# An antibody Fv against a BON domain-containing protein from Mycoplana dimorpha

The starting design was an antibody Fv that sat across a largely helical face of its target, a BON domain-containing protein from Mycoplana dimorpha. All structures and binding effects here are computed estimates that only experiments could confirm.

Target sequence: MNADMSPDRGVDHLGLVESVRCALAMSPDIELAGIEVEAQGNDIVLRGTCRSALGAATARRIAEEIAGPEHVHTVIIIARDDDR

Starting design: VH: EVQLQQSGPELVQPGASVKISCKTSGYDFTKYLMHWVKQSHGKSLEWIGGILPGYDAASYKQSFKDKATLTVDKSSSTAYMELNSLTSEDSAVYYCATELFPYWGQGTLVTVSA VL: DILLTQSPAILSVSPGERVSFSCRASQSVNRWLHWFQQRINGSPRLLIEYATNLASGIPSRFSGSGSGTDFTLTINSVESEDIADYYCQQDNSDTVTFGSGTKLEIK

Predicted starting complex, target first:
Amino acid sequence: MNADMSPDRGVDHLGLVESVRCALAMSPDIELAGIEVEAQGNDIVLRGTCRSALGAATARRIAEEIAGPEHVHTVIIIARDDDR
Amino acid sequence: EVQLQQSGPELVQPGASVKISCKTSGYDFTKYLMHWVKQSHGKSLEWIGGILPGYDAASYKQSFKDKATLTVDKSSSTAYMELNSLTSEDSAVYYCATELFPYWGQGTLVTVSA
Amino acid sequence: DILLTQSPAILSVSPGERVSFSCRASQSVNRWLHWFQQRINGSPRLLIEYATNLASGIPSRFSGSGSGTDFTLTINSVESEDIADYYCQQDNSDTVTFGSGTKLEIK
């Protein structure tokens, strides 16, 4: 398969995904780098597990800053919810 | 227009509990984290915790984990903070604020008196 | 937790002077640092977001600079309405942290 020509992927979606991935990796919360970032149509989907509500909110905020709030969806599980 | 309206001031005795409300309008309550912040008289702002209403999930600063409980009522777009076992050190103004802090409630004064 | 240290605790300046507020983070927060004004008896008011971006409705005499660990808020010509406490804040981690604050007095 030459140049990884996927019939359903655009260059703008790959650039946004990589930009979001890089931004998550730059967060002081290193677990955000483990969140998967996917293109879905014109939108970005964040998928994975965070250990806190603040972490999940931070990941969404980072993605929204790059892609716009109406273009970000999250499928995040908060594994350490209610950590008292 | 985003609005955060907090419940009124509380005068309480040591050892009691208090529950402060923050009623919201003008934005998607379930999507964004609601923060709670303490400010003792003449002192800096101190983050207590935040809650994501859509997940019904809260994060707390370690020093507040046994002091504060954050909850929401999604049907009324209202956030709550309960403070337990009150002492004079808990006397402060308490704020709710939206994620990224562009919108703040007006503050709720809690006075713990002898 | 990321500790934010603001200095000095009190700034006293004359109207029209340029003033700068310092905030230092105990570890890098990249550009995820924000500045707030709080007037007496008021709620905090967002001034600068992401180190350098002027918030909506804030006068252009306010500006922010810095990245990583060292941040500065500047008022290029202080006005009497600027009498307030000023706080820096970070929110790029597991916790949210505010600085200790700097009180601005005008003489």

Numbering runs sequentially along each chain, without an antibody numbering scheme. The heavy chain covered a hydrophobic patch made of target A53, L54 and A57, reached the strand residues T74 and I78, and formed salt bridges with R60 and E64. The light chain met target R61 and the loops around P28 and R51. Each mutant was built on the best design so far, which I'll call the template, and compared with it.

## The charged side of the helix

Should the binder carry heavy K31R+L100T, its affinity was predicted to rise. In CDR-H1, heavy K31 had packed on target R60, hydrogen-bonded to it through its own backbone, formed a salt bridge with E64 and reached the backbone of P69. Arginine kept all this and added a hydrogen bond to the backbone of target V72, although it brought positive charge close to R60. In CDR-H3, threonine lay against target R61 as leucine had. Arginine's extra hydrogen-bond donors offer a plausible explanation, but neither mutation was tested alone. This mutant became the template.

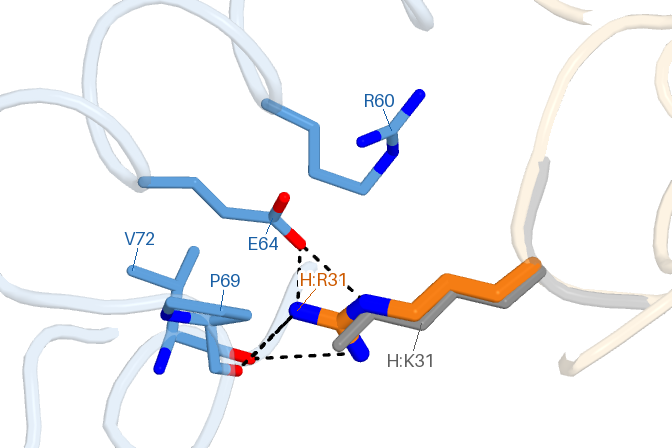
Heavy K31R with target R60, E64, P69 and V72, showing the old side chain in gray, the new one in orange and the target's residues in blue. In every panel, a dashed line is a polar contact in that particular model; some don't hold up in repeat predictions, and the text doesn't count them.

With heavy T100Q + light Y50G, the interface was likely about as good as the template's. Glutamine still rested on target R61. Glycine in CDR-L2 gave up the hydrogen bond that tyrosine made to R61 in this template, while light D91 lost its salt bridge to R61 and light W32 its contact with target T58. The contacts don't explain why these losses cost so little. The template stayed.

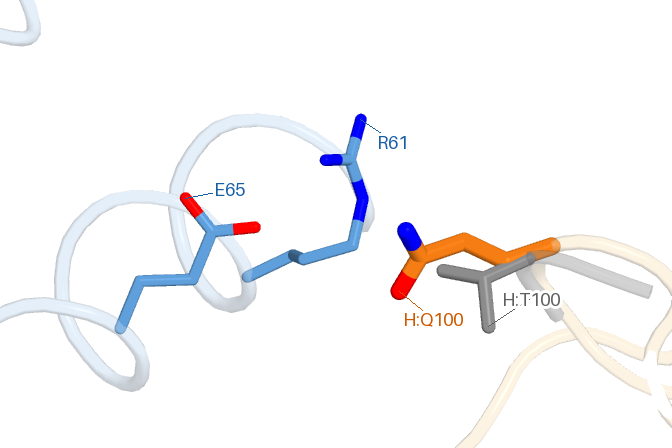
Heavy T100Q with target R61 and E65.

I'd call heavy H35F a predicted loser for binding. This CDR-H1 histidine had only grazed target L54, and phenylalanine packed against it. Heavy Y55 gained a hydrogen bond to the backbone of target I76, and light R31 a salt bridge with target E65. However, three contacts went: heavy L52 with target A57, light W32 with T58, and light Y50 with R61. The larger ring may have nudged both chains out of place, and it was not kept.

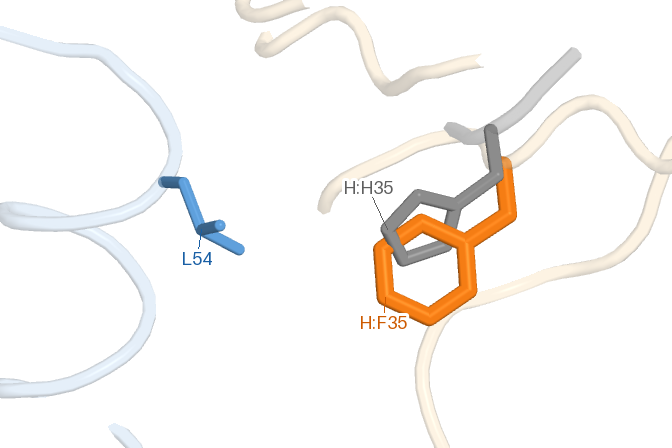
Heavy H35F with target L54.

## The start of the helix and its surroundings

What heavy S59D + light D91E did to predicted binding was improve it. In CDR-H2, serine had hydrogen-bonded to the backbone of target A53 and L54. Aspartate preserved those bonds, packed against S52 and A53, and formed a salt bridge with R80. The first turn of a helix exposes backbone NH groups, which generally welcome a carboxylate. In CDR-L3, glutamate kept the salt bridge to target R61. Heavy A58 also gained a backbone hydrogen bond to target R80, and light W32 traded contact with target R61 for P28. The credit belongs to the pair, and both went into the new template.

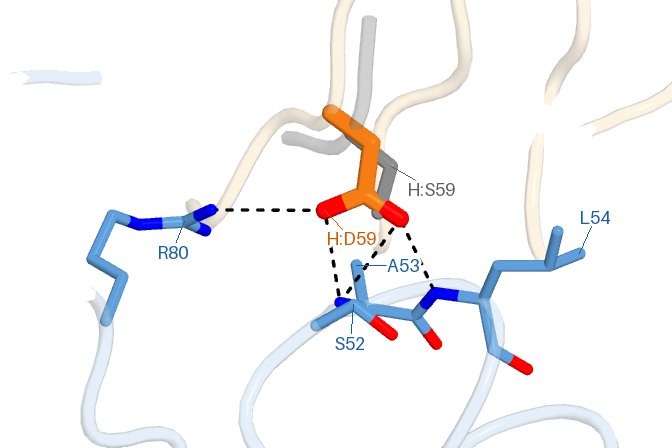
Heavy S59D with target S52, A53, L54 and R80.

Should the binder carry heavy R31Q+E99W, its affinity was expected to fall sharply. Glutamine still touched and hydrogen-bonded to target R60, but lost E64 and the backbone of P69 and V72. In CDR-H3, heavy E99 had formed salt bridges with both target R60 and R61, whereas tryptophan merely brushed E64. Heavy Y32 also came away from R60. Removing two complementary charges at once probably explains the drop, and the template was unchanged.

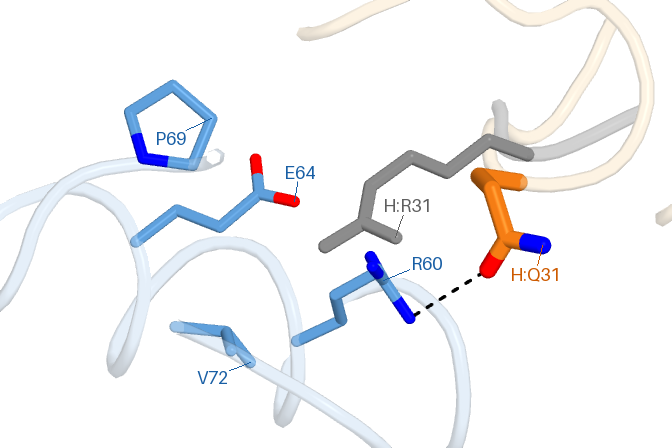
Heavy R31Q with target R60, E64, P69 and V72.

With heavy L33A+D59S, the interface was likely far worse than the template's. The binder adopted a different pose, with the alanine just skimming target V75 and the serine against I77. Heavy L33, in CDR-H1, had previously covered target A53, L54 and A57. Since the starting design held the original pose with serine at heavy 59, I suspect the lost hydrophobic bulk, although alanine was never tried alone. Neither mutation was kept.

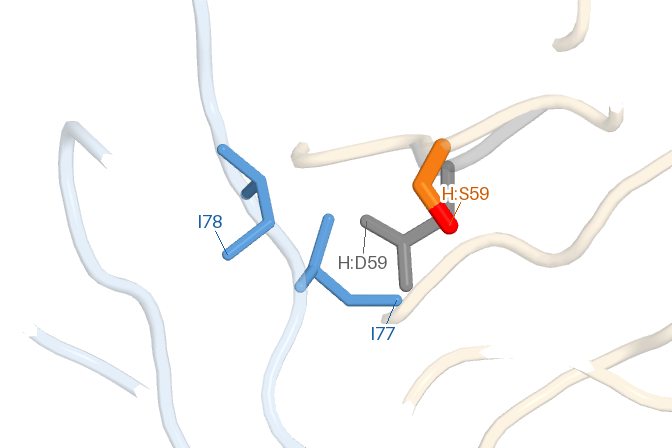
Heavy D59S with target I77 and I78, with the template's binder superimposed on the mutant's pose.

I'd call heavy A58Y+D59L a loser for modelled binding. Leucine packed on target L54, but its side chain could neither hydrogen-bond to the helix backbone nor pair with R80. Tyrosine made only glancing contact with target D81, D82 and D83, and the backbone bond from heavy 58 to R80 disappeared. Heavy L52 also lost target A57. Hydrophobic contact seemed a poor exchange for these polar bonds, and the template stood.

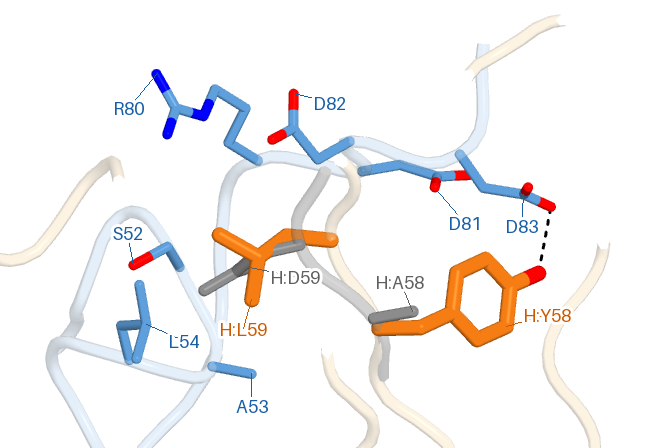
Heavy D59L and A58Y with target S52, A53, L54, R80, D81, D82 and D83.

What heavy D59Q + light V29T did to computed binding was essentially nothing. Glutamine lost the salt bridge with target R80, yet kept the hydrogen bonds to the backbone of A53 and L54 and packed on S52 and L54. Heavy D56 replaced heavy A58 in making a backbone bond to R80. In CDR-L1, valine had hardly touched target P28, and threonine made no lasting contact. This suggests that the hydrogen bonds at heavy 59 mattered more than its charge. The template remained.

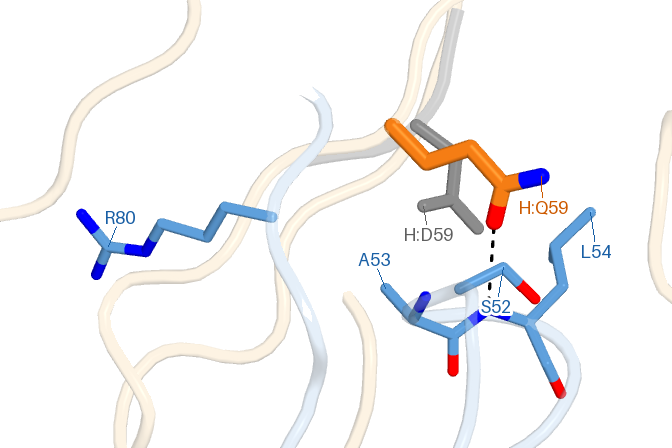
Heavy D59Q with target S52, A53, L54 and R80.

## The flanks of the binding site

Should the binder carry heavy Y32P, its affinity was predicted to fall. In the template, this CDR-H1 tyrosine lay against target R60 and E64 and hydrogen-bonded to E64. Proline, with neither an aromatic ring nor a hydroxyl, only brushed R60, and it may also have constrained the loop. This single mutation showed the tyrosine's value directly, and the tyrosine stayed.

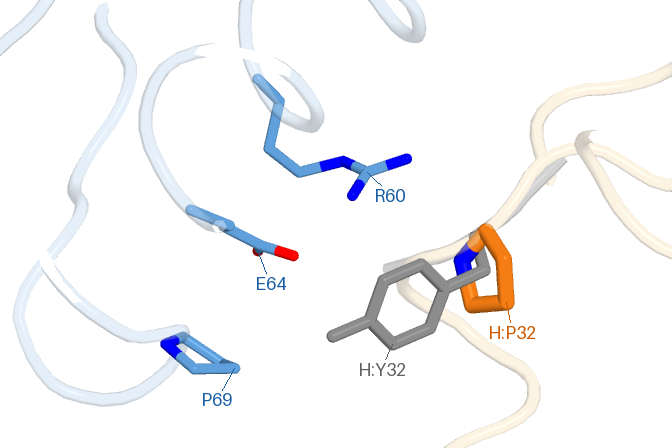
Heavy Y32P with target R60, E64 and P69.

With light N30L+V96L, the interface was likely on a par with the template's. At light 30, in CDR-L1, leucine grazed target M26 just as asparagine had. At light 96, in CDR-L3, the longer leucine firmed up a marginal contact with target L54. That extra packing brought no evident benefit, and neither mutation was adopted.

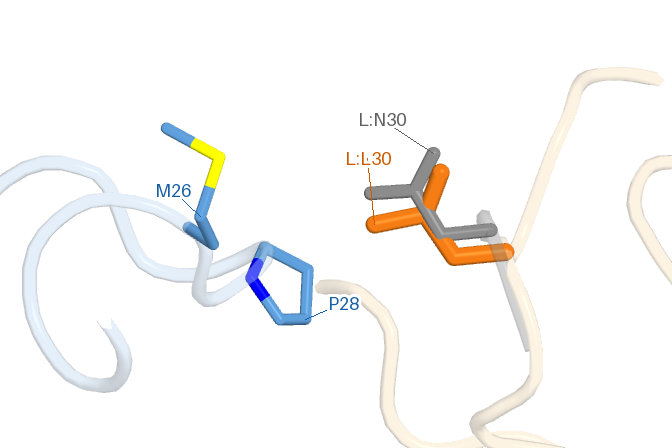
Light N30L with target M26 and P28.

I'd call heavy Y32G+Y55N a big loser for predicted binding. Glycine gave up the packing on target R60 and E64 and the hydrogen bond to E64, and neighbouring heavy R31 stopped packing on R60. In CDR-H2, asparagine still touched target I78 but lost tyrosine's hydrogen bond to T74, presumably being too short. The drop exceeded that for heavy Y32P, hinting that both tyrosines contributed, although glycine's flexibility could also have hurt. The template stayed.

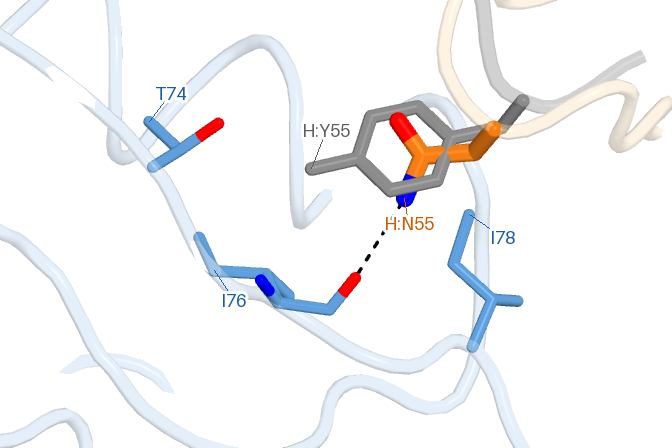
Heavy Y55N with target T74, I76 and I78.

## The strand edge and the helix tip

What heavy Y55W+D59T did to modelled binding was greatly reduce it. Tryptophan packed on target T74 and I78, and exchanged the hydrogen bond to T74 for one to the backbone of I76. Threonine kept contact with target S52 and the bond to the backbone of A53, but lost the L54 bond and the R80 salt bridge. Heavy A58 also released R80, and a new hydrogen bond from light S93 to target R51 evidently did not compensate. Either mutation could have contributed, and both were dropped.

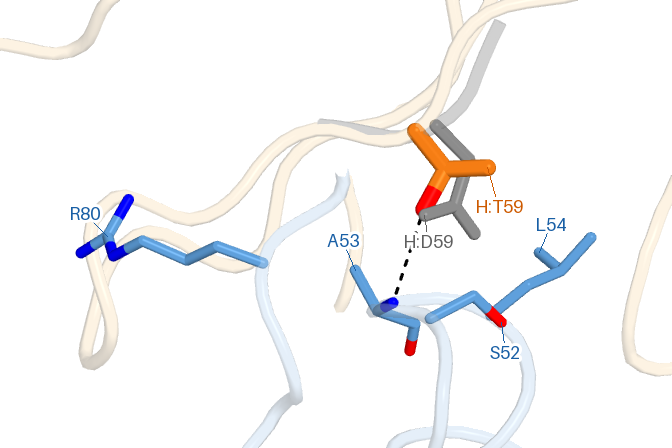
Heavy D59T with target S52, A53, L54 and R80.

Should the binder carry heavy D59T + light Y50H, its affinity was expected to fall. Threonine repeated the same losses at target L54 and R80. Histidine gave up tyrosine's hydrogen bond to target R61 and scarcely reached E65. Because glycine at light 50 had been tolerated in an earlier pair, threonine looks the likelier cause. The steeper fall with heavy Y55W also suggests that tryptophan had its own cost. The template was retained.

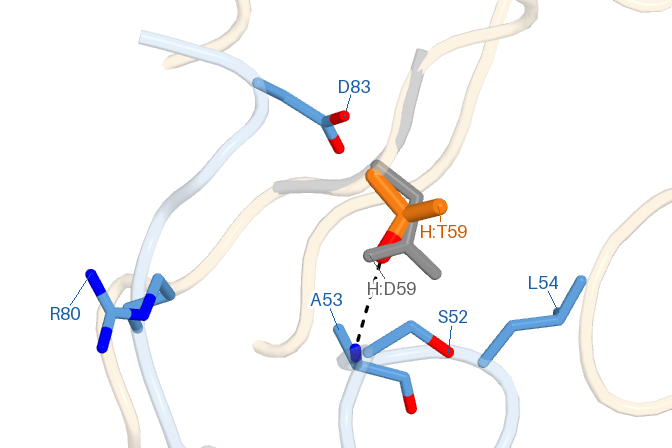
Heavy D59T with target S52, A53, L54, R80 and D83.

## CDR-H1 along the helix

With heavy R31F + light S93D, the interface was likely much worse than the template's. Phenylalanine kept the packing and backbone bond to target R60 but, like glutamine, lost E64, P69 and V72. Heavy Y32 lost its hold on E64 too, though heavy K65 gained a salt bridge with target D82. In CDR-L3, serine had lightly touched target D29 and L54, and aspartate only grazed P28. Losing the arginine is the more visible explanation, but an acid near target D29 may also have been unwelcome. Neither mutation was kept.

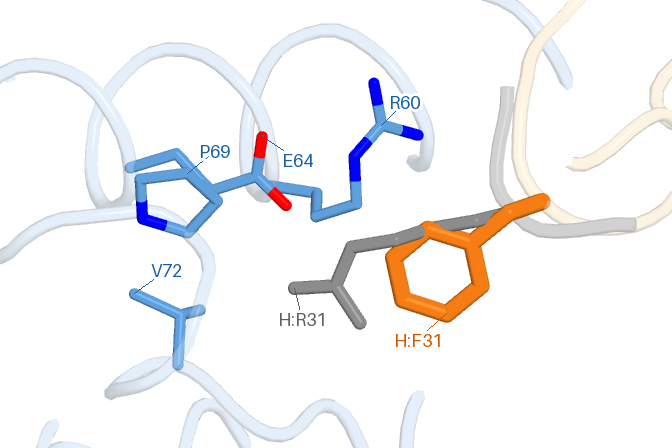
Heavy R31F with target R60, E64, P69 and V72.

I'd call heavy L33F a predicted winner for binding. Phenylalanine covered the same target residues as leucine: A53, L54 and A57. Alanines leave room on a helix surface, and the broader ring probably filled it more completely. This mutation came alone, so the gain was its own, and it was carried forward.

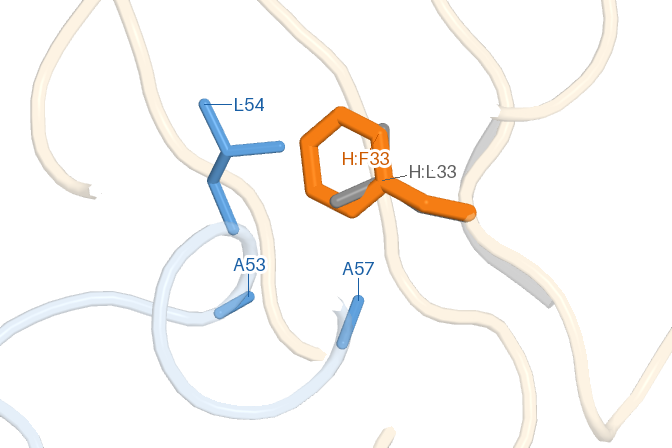
Heavy L33F with target A53, L54 and A57.

## What the target wants

That last mutant was the best design overall, combining heavy K31R+L33F+S59D+L100T with light D91E. It was predicted to bind far better than the starting design, with a confidently modelled interface.

Final design: VH: EVQLQQSGPELVQPGASVKISCKTSGYDFTRYFMHWVKQSHGKSLEWIGGILPGYDAADYKQSFKDKATLTVDKSSSTAYMELNSLTSEDSAVYYCATETFPYWGQGTLVTVSA VL: DILLTQSPAILSVSPGERVSFSCRASQSVNRWLHWFQQRINGSPRLLIEYATNLASGIPSRFSGSGSGTDFTLTINSVESEDIADYYCQQENSDTVTFGSGTKLEIK

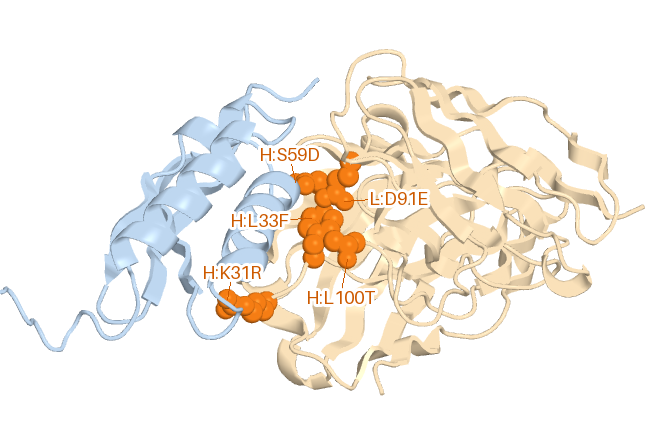
The whole final complex, with the target in pale blue, the binder in pale orange and the side chains that differ from the start as orange spheres.

The predictions favor a large hydrophobic side chain at heavy 33, with phenylalanine the best of those tried, over target A53, L54 and A57. Beside it, heavy 59 should hydrogen-bond to the backbone of both A53 and L54, as aspartate and glutamine did. Along the helix, they favor complementary charges: arginine at heavy 31 for target E64 and the nearby backbone, glutamate at heavy 99 for R60 and R61, and an acid at light 91 for R61. Tyrosine suits heavy 32, against target R60 and E64, and apparently heavy 55, against T74 and I78.

Light 29, 30 and 96 and heavy 100 seemed more forgiving. The changes to avoid are phenylalanine at heavy 35 and proline at heavy 32. On the less direct evidence of paired mutations, the predictions also argue against shrinking heavy 33, removing the charges at heavy 31 and 99, replacing either heavy-chain tyrosine, or putting leucine or threonine at heavy 59.